Substitutions in a nanobody against hydrogenase maturation factor HypA

The target was hydrogenase maturation factor HypA from Desulfovibrionaceae.

Target sequence: MHEMSIVESILGILREEMVKYDGQKLKKVTLKNGRLAGVVTESLQFAWEALIPGGEFDGAELEIIEVPVKVACGECGEVFSPEHTRCMPCPKCEALLGHKVLEGKELLIDSIEVDDQQ

Starting nanobody (VHH) binder, numbered sequentially along the chain: EVQLVESGGGLVQAGGSLRLSCAASGFRFSAYQMGWYRQAPGKQRVVVASINFIGITDYPDSVKGRFTISRDNAKNTVYLQMNSLKPEDTAVYYCAKREGSDDDAAHWGQGTQVTVSS

Folding the sequences together gives this model.
């Protein structure tokens, strides 16, 4: 599954990051996932729940902030948030193509939280 | 502190190729989206390629099929392969650490000049 490989990549990044926090436990990871990033939020969550139990980050929570699409029309400059990612008619001039994406392509680790080791 | 150092620019004839490199330091390179932007004289800085932390790429139509962004997380380096260059591609090219959208680059390099002669 594509999303399983993404989560495995995230775990590799977290493993290296957690070296800085010797003696502390990973509590939570926050990702930003844009609706145009090509990755399904629910599939990421499912993959996390499949890979985390029993491993080095057992019990760690994944929070995913889904970022909606915001674009500027390439024809008239109108800024809008389309209802669908496959068809984005400008509400002012009805142009379908050439839009500049202002929000919605994010795929990144936004933050991590750690606990004191107990 | 975040540092981005571009290299590989120069003078090339139309139809030629150049490969730009960007050495990154001061942040966990593998966790972030990276991009290449360009600024022609008297114009705004615009994105010409982006790559997220898992390798998904995006390009505006003006360069699609001619430009290829790539990253090497082991070397903390992002690349831009530019083929079939046109005089319109003449600009200062900037590497950027991206945290959000096409226009939301938090840190920029000093840039490298690319000049395409006819």
């Amino acid at each position: 599954m594509h999303e399983m490989s993404i989560v495995e990549s995230i775990l590799g990044i977290l493993r290296e990051e957690m070296v800085k926090y010797d003696g502390q436990k990973l509590k939570k990871v926050t990702l930003k996932n844009g609706r145009l990033a090509g990755v399904v939020t629910e599939s990421l969550q499912f993959a996390w729940e499949a890979l985390i139990p029993g491993g080095e980050f057992d019990g760690a929570e994944l929070e995913i902030i889904e970022v909606p699409v915001k674009v500027a029309c390439g024809e008239c400059g109108e800024v809008f948030s389309p209802e669908h990612t496959r068809c984005m008619p400008c509400p002012k001039c009805e142009a379908l193509l050439g839009h500049k994406v202002l929000e919605g392509k994010e795929l990144l680790i936004d933050s991590i939280e750690v606990d004191d080791q107990q | 502190e975040v540092q981005l150092v571009e290299s590989g620019g120069g003078l090339v004839q139309a139809g030629g190729s150049l490969r730009l490199s960007c050495a990154a330091s001061g942040f966990r390179f593998s966790a972030y989206q990276m991009g290449w932007y360009r600024q022609a004289p008297g114009k705004q800085r615009v994105v010409v390629a982006s790559i997220n932390f898992i390798g998904i790429t995006d390009y505006p139509d003006s360069v699609k099929g001619r430009f290829t962004i790539s990253r090497d997380n082991a070397k903390n380096t992002v690349y831009l392969q530019m083929n079939s260059l046109k005089p319109e591609d003449t600009a200062v090219y900037y590497c950027a650490k991206r945290e959000g959208s096409d226009d939301d680059a938090a840190h920029w390099g000093q840039g490298t000049q690319v000049t395409v002669s006819s």

All structures were computed, and variants were judged by predicted interface scores, with no affinity measured.

The first variant changed the binder's Gly100 to Tyr in CDR3 and was inferior by the score to the starting design, which remained the running best. A flexible position gained a large aromatic ring, but neither design could be placed reliably on HypA, so contacts could not explain the result.

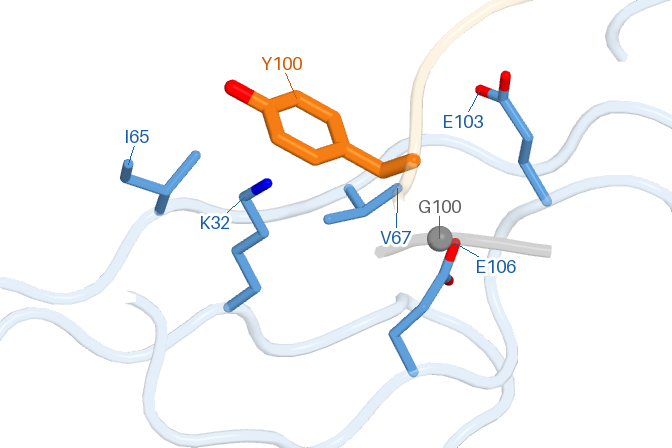
Gly100 to Tyr, with the old binder laid onto the new pose, the old residue in gray, the new one in orange and target Lys32, Ile65, Val67, Glu103 and Glu106 in blue. Here and below, any dashes link polar atoms that lie close in one sampled model; the discussion ignores those that don't recur across predictions.

Arg98 to Lys, Asp102 to Tyr and Asp103 to Gly, made together in the binder's CDR3, were inferior by the score. The loop kept a positive charge at position 98 and shed two negative ones, and the binder's placement stayed uncertain.

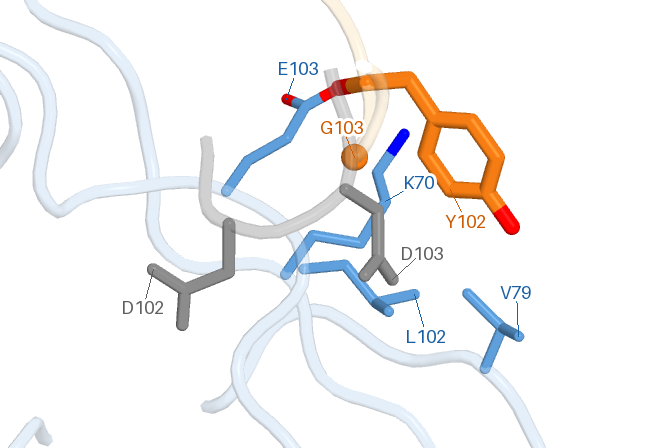
Asp102 to Tyr and Asp103 to Gly, with the old binder overlaid on the new pose and target Lys70, Val79, Leu102 and Glu103 drawn.

Combining Gln33 to Arg, Phe53 to Met and Asp102 to Gly also gave a binder that scored as inferior to the start. CDR1 gained a positive charge, CDR2 traded a ring for a flexible chain and CDR3 lost an acid, without a dependable model of the complex emerging.

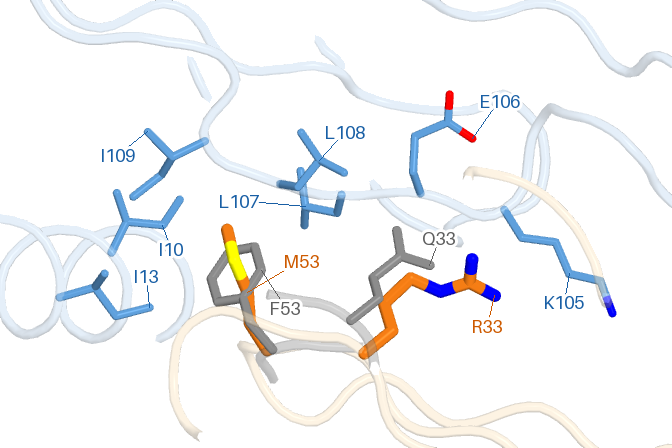
Phe53 to Met and Gln33 to Arg, with target Ile10, Ile13 and Lys105 through Ile109.

With only the binder's Gln33 changed to His, the score was inferior. Exchanging this CDR1 amide for an imidazole ring left the binding mode unresolved.

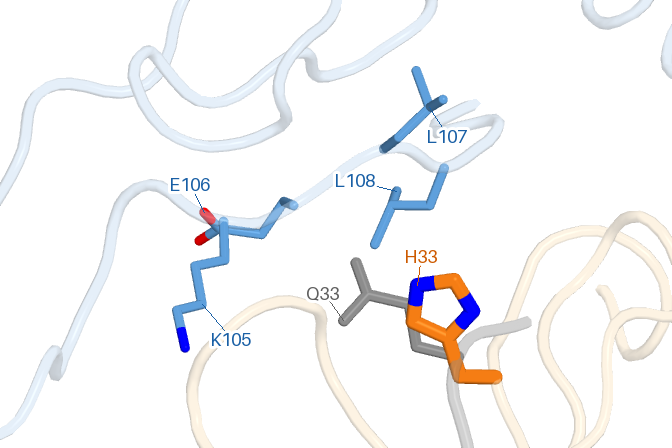
Gln33 to His, with target Lys105, Glu106, Leu107 and Leu108.

A variant carrying Ser30 to Asp, Asn52 to Arg and Gly100 to Gln was inferior by the score. It put a charged or polar side chain into each of the binder's CDRs, but yielded no trustworthy contacts to interpret.

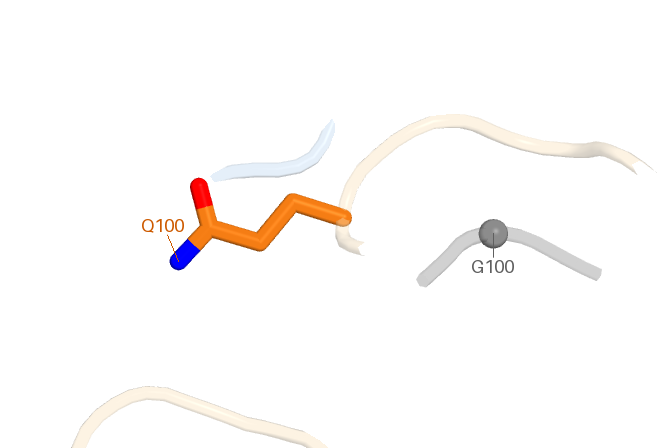
Gly100 to Gln, with the old binder laid onto the new pose and no target residue close enough to be drawn.

The binder substitution Gln33 to Arg, made alone, scored as inferior to the start. The long, positive side chain was thus disfavored at this CDR1 position even without accompanying changes, though the model was too uncertain to show why.

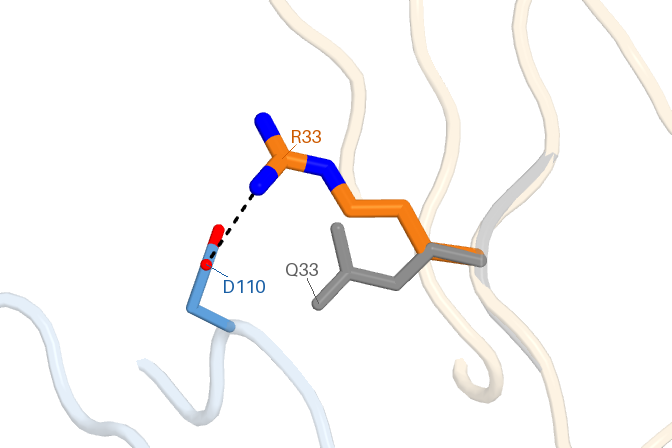
Gln33 to Arg, with the old binder overlaid on the new pose and target Asp110 drawn.

Phe53 to Tyr, Gly100 to Val and Ser101 to Glu together produced an inferior score. A hydroxyl on the binder's CDR2 ring, along with a branched residue and an acid in CDR3, did not settle where it sat on HypA.

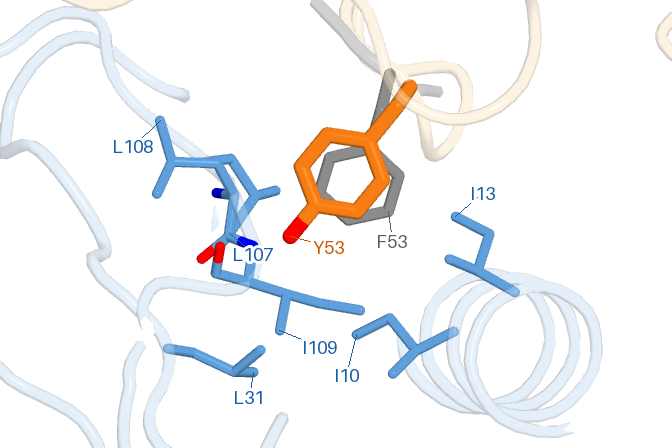
Phe53 to Tyr, with target Ile10, Ile13, Leu31, Leu107, Leu108 and Ile109.

The binder with Arg28 to Pro and Ala31 to Val in CDR1, plus Asp58 to Glu in CDR2, was inferior by the score. Proline removed a charge and restricted the backbone, valine added modest nonpolar bulk, and glutamate lengthened an acidic side chain. The pose was again doubtful.

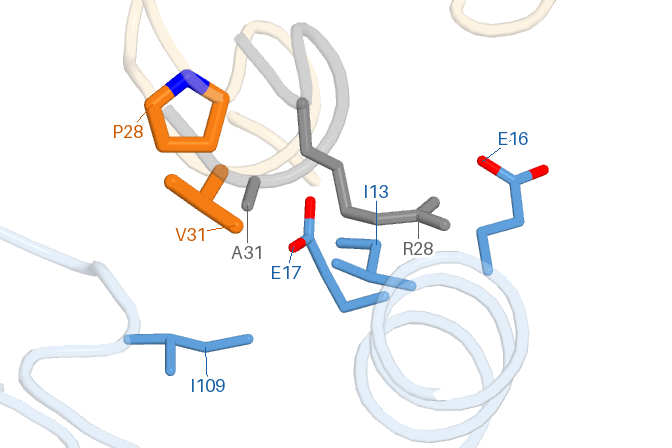
Ala31 to Val and Arg28 to Pro, with target Ile13, Glu16, Glu17 and Ile109.

Changing Asp103 to Leu in the binder's CDR3 gave an inferior score, so the starting design was still the running best. The loop exchanged an acid for a nonpolar side chain, but with no credible placement on HypA before or after, the result could not be traced to any contact.

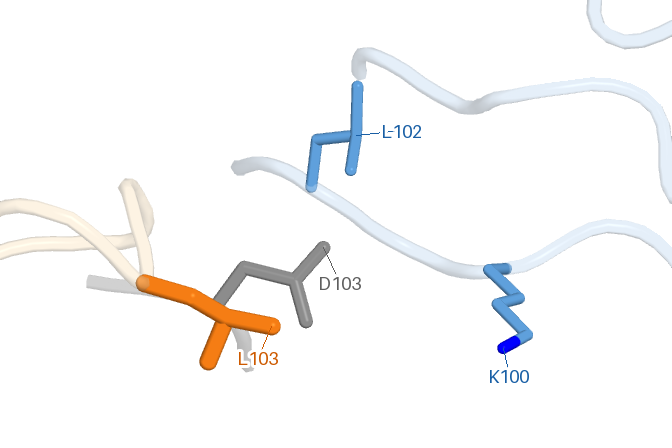
Asp103 to Leu, with target Lys100 and Leu102.

Ala31 to Phe, alone in the binder's CDR1, was far superior by the score and was carried forward in the new running best. Where the alanine design had no reliable placement, Phe31 lay against the target's helical residues Ile13 and Glu17 and its strand residues Ile109 and Ile112. Its backbone also formed a hydrogen bond with the backbone of target Ile109. The large nonpolar ring probably anchored the binder by covering a hydrophobic surface between helix and strand that a methyl group could not span.

In this model, the binder's Phe53 and Ile54 in CDR2 covered more of the target's isoleucines and leucines, and its Gln33 lay beside the start of the same strand.

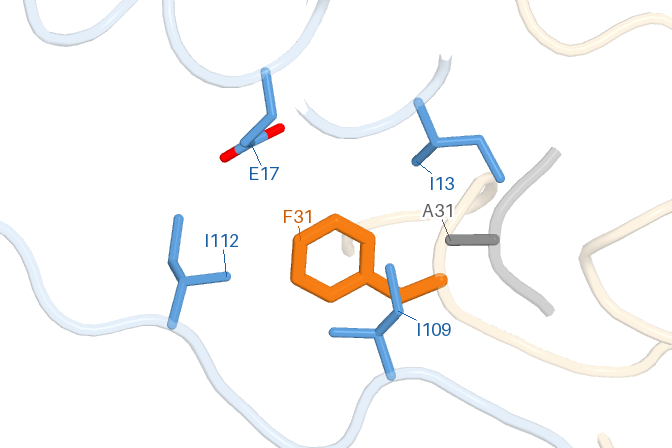
Ala31 to Phe, with target Ile13, Glu17, Ile109 and Ile112.

Phe31 to Tyr, Phe53 to Ile and Ile54 to Leu made a binder that was inferior by the score to this running best. Tyr31 kept the backbone bond to target Ile109 and gained a hydrogen bond to target Glu17, but lost the packing against Ile13 and Ile112. In CDR2, Ile53 retained target Ile13, Leu107 and Leu108 while giving up Ile10 and Ile109, and Leu54 retained target Ile6 and Leu107 but left Ser9. The added polar bond apparently did not make up for thinner packing, although the loss could not be assigned to any one substitution.

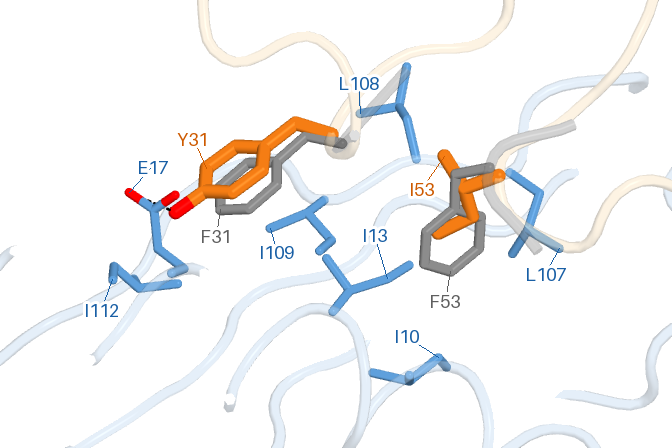
Phe31 to Tyr and Phe53 to Ile, with target Ile10, Ile13, Glu17, Leu107, Leu108, Ile109 and Ile112.

Gln33 to Arg, now in the binder carrying Phe31, was inferior by the score. Glutamine had rested against target Glu106 and Leu107 and hydrogen bonded to the backbone of Leu107. Arginine lost these contacts, formed no salt bridge with Glu106 and only grazed target Lys105. Its length, or a positive charge near that lysine, may have suited the site poorly.

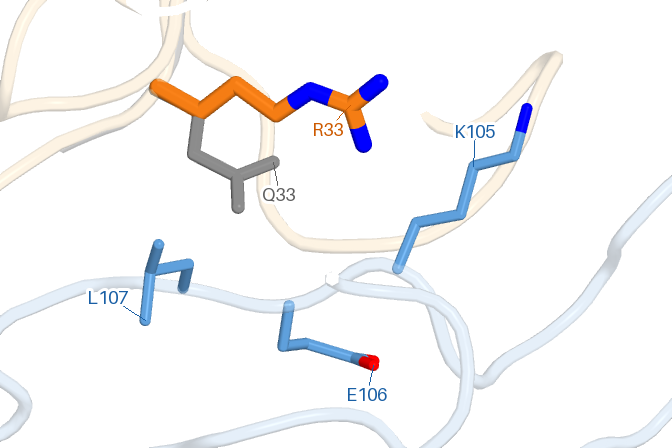
Gln33 to Arg, with target Lys105, Glu106 and Leu107.

When the binder received Tyr32 to Glu, Phe53 to Trp and Gly100 to Ser, the result was far inferior by the score, and the complex could no longer be modelled with confidence. Beforehand, Tyr32 had only brushed target Leu108 and Gly100 had only brushed target Glu106, whereas Phe53 had been seated among target Ile10, Ile13, Leu107, Leu108 and Ile109. Tryptophan may have been too bulky for that seat, or a carboxylate unwelcome beside Leu108, but the variant did not separate the effects of its substitutions.

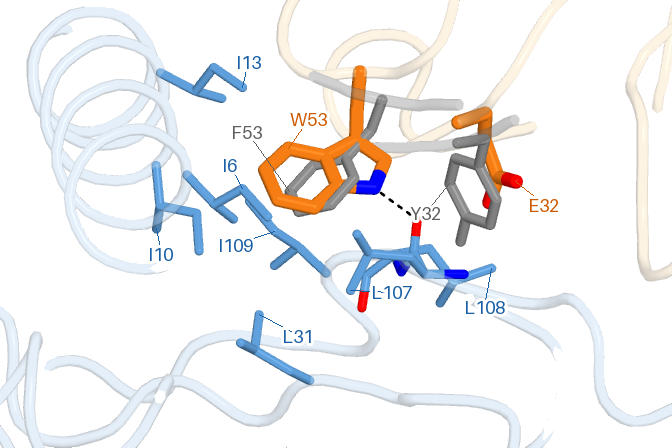
Phe53 to Trp and Tyr32 to Glu, with target Ile6, Ile10, Ile13, Leu31, Leu107, Leu108 and Ile109.

Changing the binder's Gln33 to Glu left the score about level, and the running best kept glutamine. Glutamate made no persistent contact with the target, so both the packing against target Glu106 and Leu107 and the hydrogen bond to the Leu107 backbone were gone. Those contacts therefore seemed to contribute little. This also suggested that arginine had brought a penalty of its own, beyond the loss of glutamine's interactions.

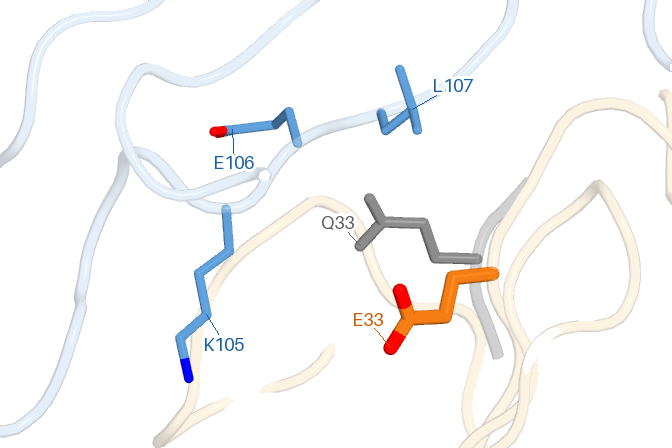
Gln33 to Glu, with target Lys105, Glu106 and Leu107.

The combination of Gln33 to Glu, Phe53 to Leu and Gly100 to Tyr was superior by the score, and all three joined Phe31 in the running best. The binder's Glu33 again had no lasting target contact. Leu53 kept the hydrophobic packing against target Ile13, Leu107, Leu108 and Ile109 but no longer reached Ile10. In CDR3, where glycine had scarcely met target Glu106, Tyr100 lay against the target's loop residues Lys105 and Glu106, while the binder's Ser101 lost its contact with target Leu102.

A tyrosine ring can rest on the methylene groups of charged side chains while its hydroxyl stays solvated, which may have suited that loop. Since Glu33 alone had been neutral, the gain more likely involved Leu53, Tyr100 or the way the substitutions worked together.

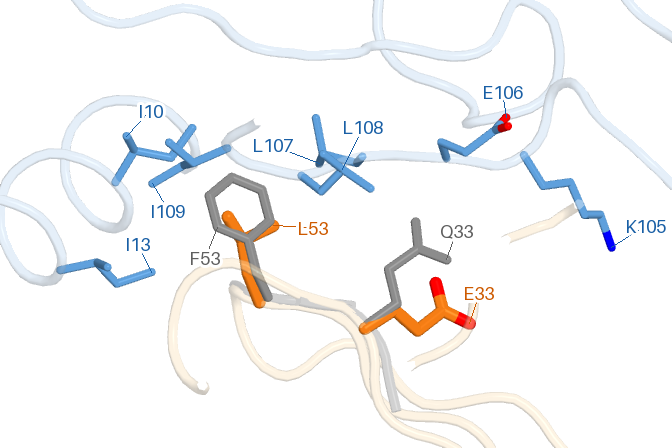
Phe53 to Leu and Gln33 to Glu, with target Ile10, Ile13 and Lys105 through Ile109.

Returning the binder's Leu53 to Phe, with Glu33 and Tyr100 retained, proved far inferior by the score. The ring regained target Ile10 and kept the partners leucine had, but the binder's Tyr32 lost its packing against target Leu108. This single substitution showed that leucine mattered in this background, and that touching more of the target from one position need not help. The larger, rigid ring may have shifted the neighboring CDR1 out of its best fit. Phe53 had been part of the previous running best, so the size of its cost probably depended on the surrounding residues.

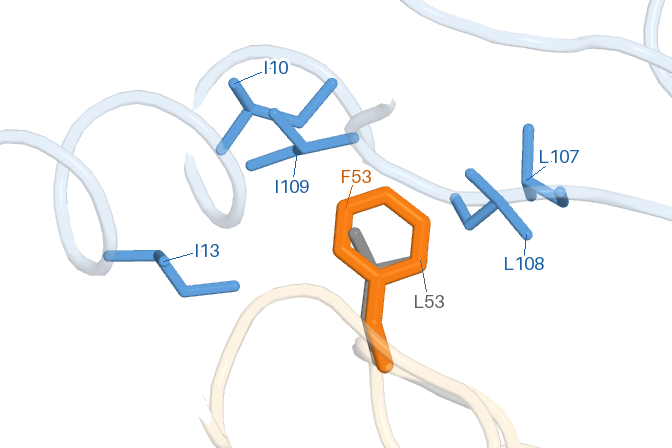
Leu53 to Phe, with target Ile10, Ile13, Leu107, Leu108 and Ile109.

Arg28 to Asp in the binder's CDR1 gave a score inferior to that of the running best. Arginine had formed a salt bridge with target Glu17, hydrogen bonded to target Tyr21, and lain along Glu17 and Ile112. The short aspartate lost all of this and placed a negative charge close to Glu17. The likely explanation was that attraction to this acidic spot on the helix had turned into repulsion, with the lost packing adding to the cost.

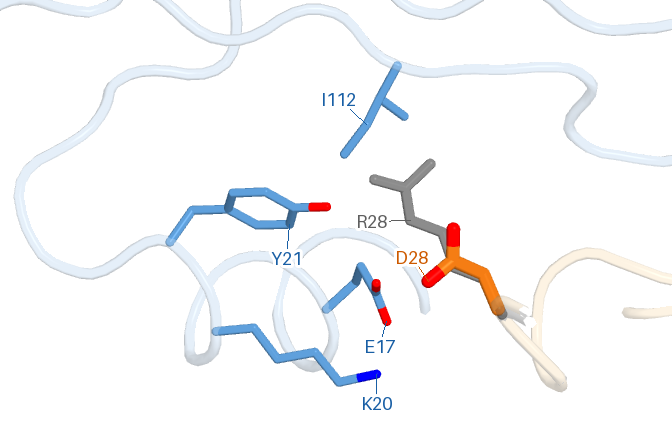
Arg28 to Asp, with target Glu17, Lys20, Tyr21 and Ile112.

Shortening the binder's Leu53 to Val was inferior by the score. Valine still met target Leu107 and Leu108 but fell short of Ile13 and Ile109, and the binder's Tyr32 again lost its packing against Leu108. The smaller, beta-branched side chain seemed unable to bridge the target's strand and helix. Taken with the phenylalanine result, this pointed to a site that was selective for size and shape as well as for nonpolar character.

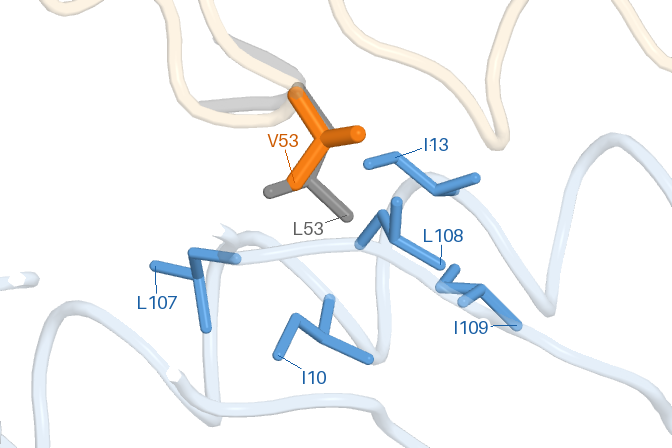
Leu53 to Val, with target Ile10, Ile13, Leu107, Leu108 and Ile109.

The best design overall carried Ala31 to Phe, Gln33 to Glu, Phe53 to Leu and Gly100 to Tyr. It was far superior to the start by the score, and its interface was predicted with moderate confidence.

Final nanobody sequence: EVQLVESGGGLVQAGGSLRLSCAASGFRFSFYEMGWYRQAPGKQRVVVASINLIGITDYPDSVKGRFTISRDNAKNTVYLQMNSLKPEDTAVYYCAKREYSDDDAAHWGQGTQVTVSS

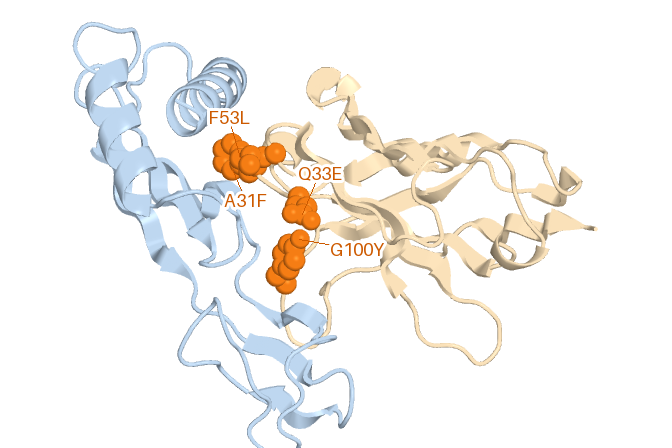
The whole final complex, with the target in pale blue, the binder in pale orange and the side chains that differ from the start as orange spheres.

The predictions favored a binder that covered the hydrophobic surface where HypA's N-terminal helix met its strand residues from Leu107 to Ile112. The clearest preference was for a large nonpolar ring at binder position 31, where phenylalanine lay against target Ile13, Glu17, Ile109 and Ile112 and made a backbone hydrogen bond to the strand. Binder position 53 did best with a medium-sized aliphatic side chain, leucine, which reached both helix and strand while the binder's Tyr32 stayed against target Leu108. The binder's Ile54 extended the patch to target Ile6 and Ser9. At the polar rim, the models favored a long, positive arginine at binder position 28, facing target Glu17 and Tyr21. They also accommodated the binder's Tyr100 against target Lys105 and Glu106, although no benefit of its own was established, and accepted either glutamine or glutamate at binder position 33.

The binder residues that the predictions disfavored were aspartate at 28, arginine at 33, and phenylalanine or valine in place of Leu53. Tyrosine at 31, glutamate at 32, tryptophan or isoleucine at 53 and leucine at 54 appeared only in combinations that scored as inferior, so the evidence against each was weaker.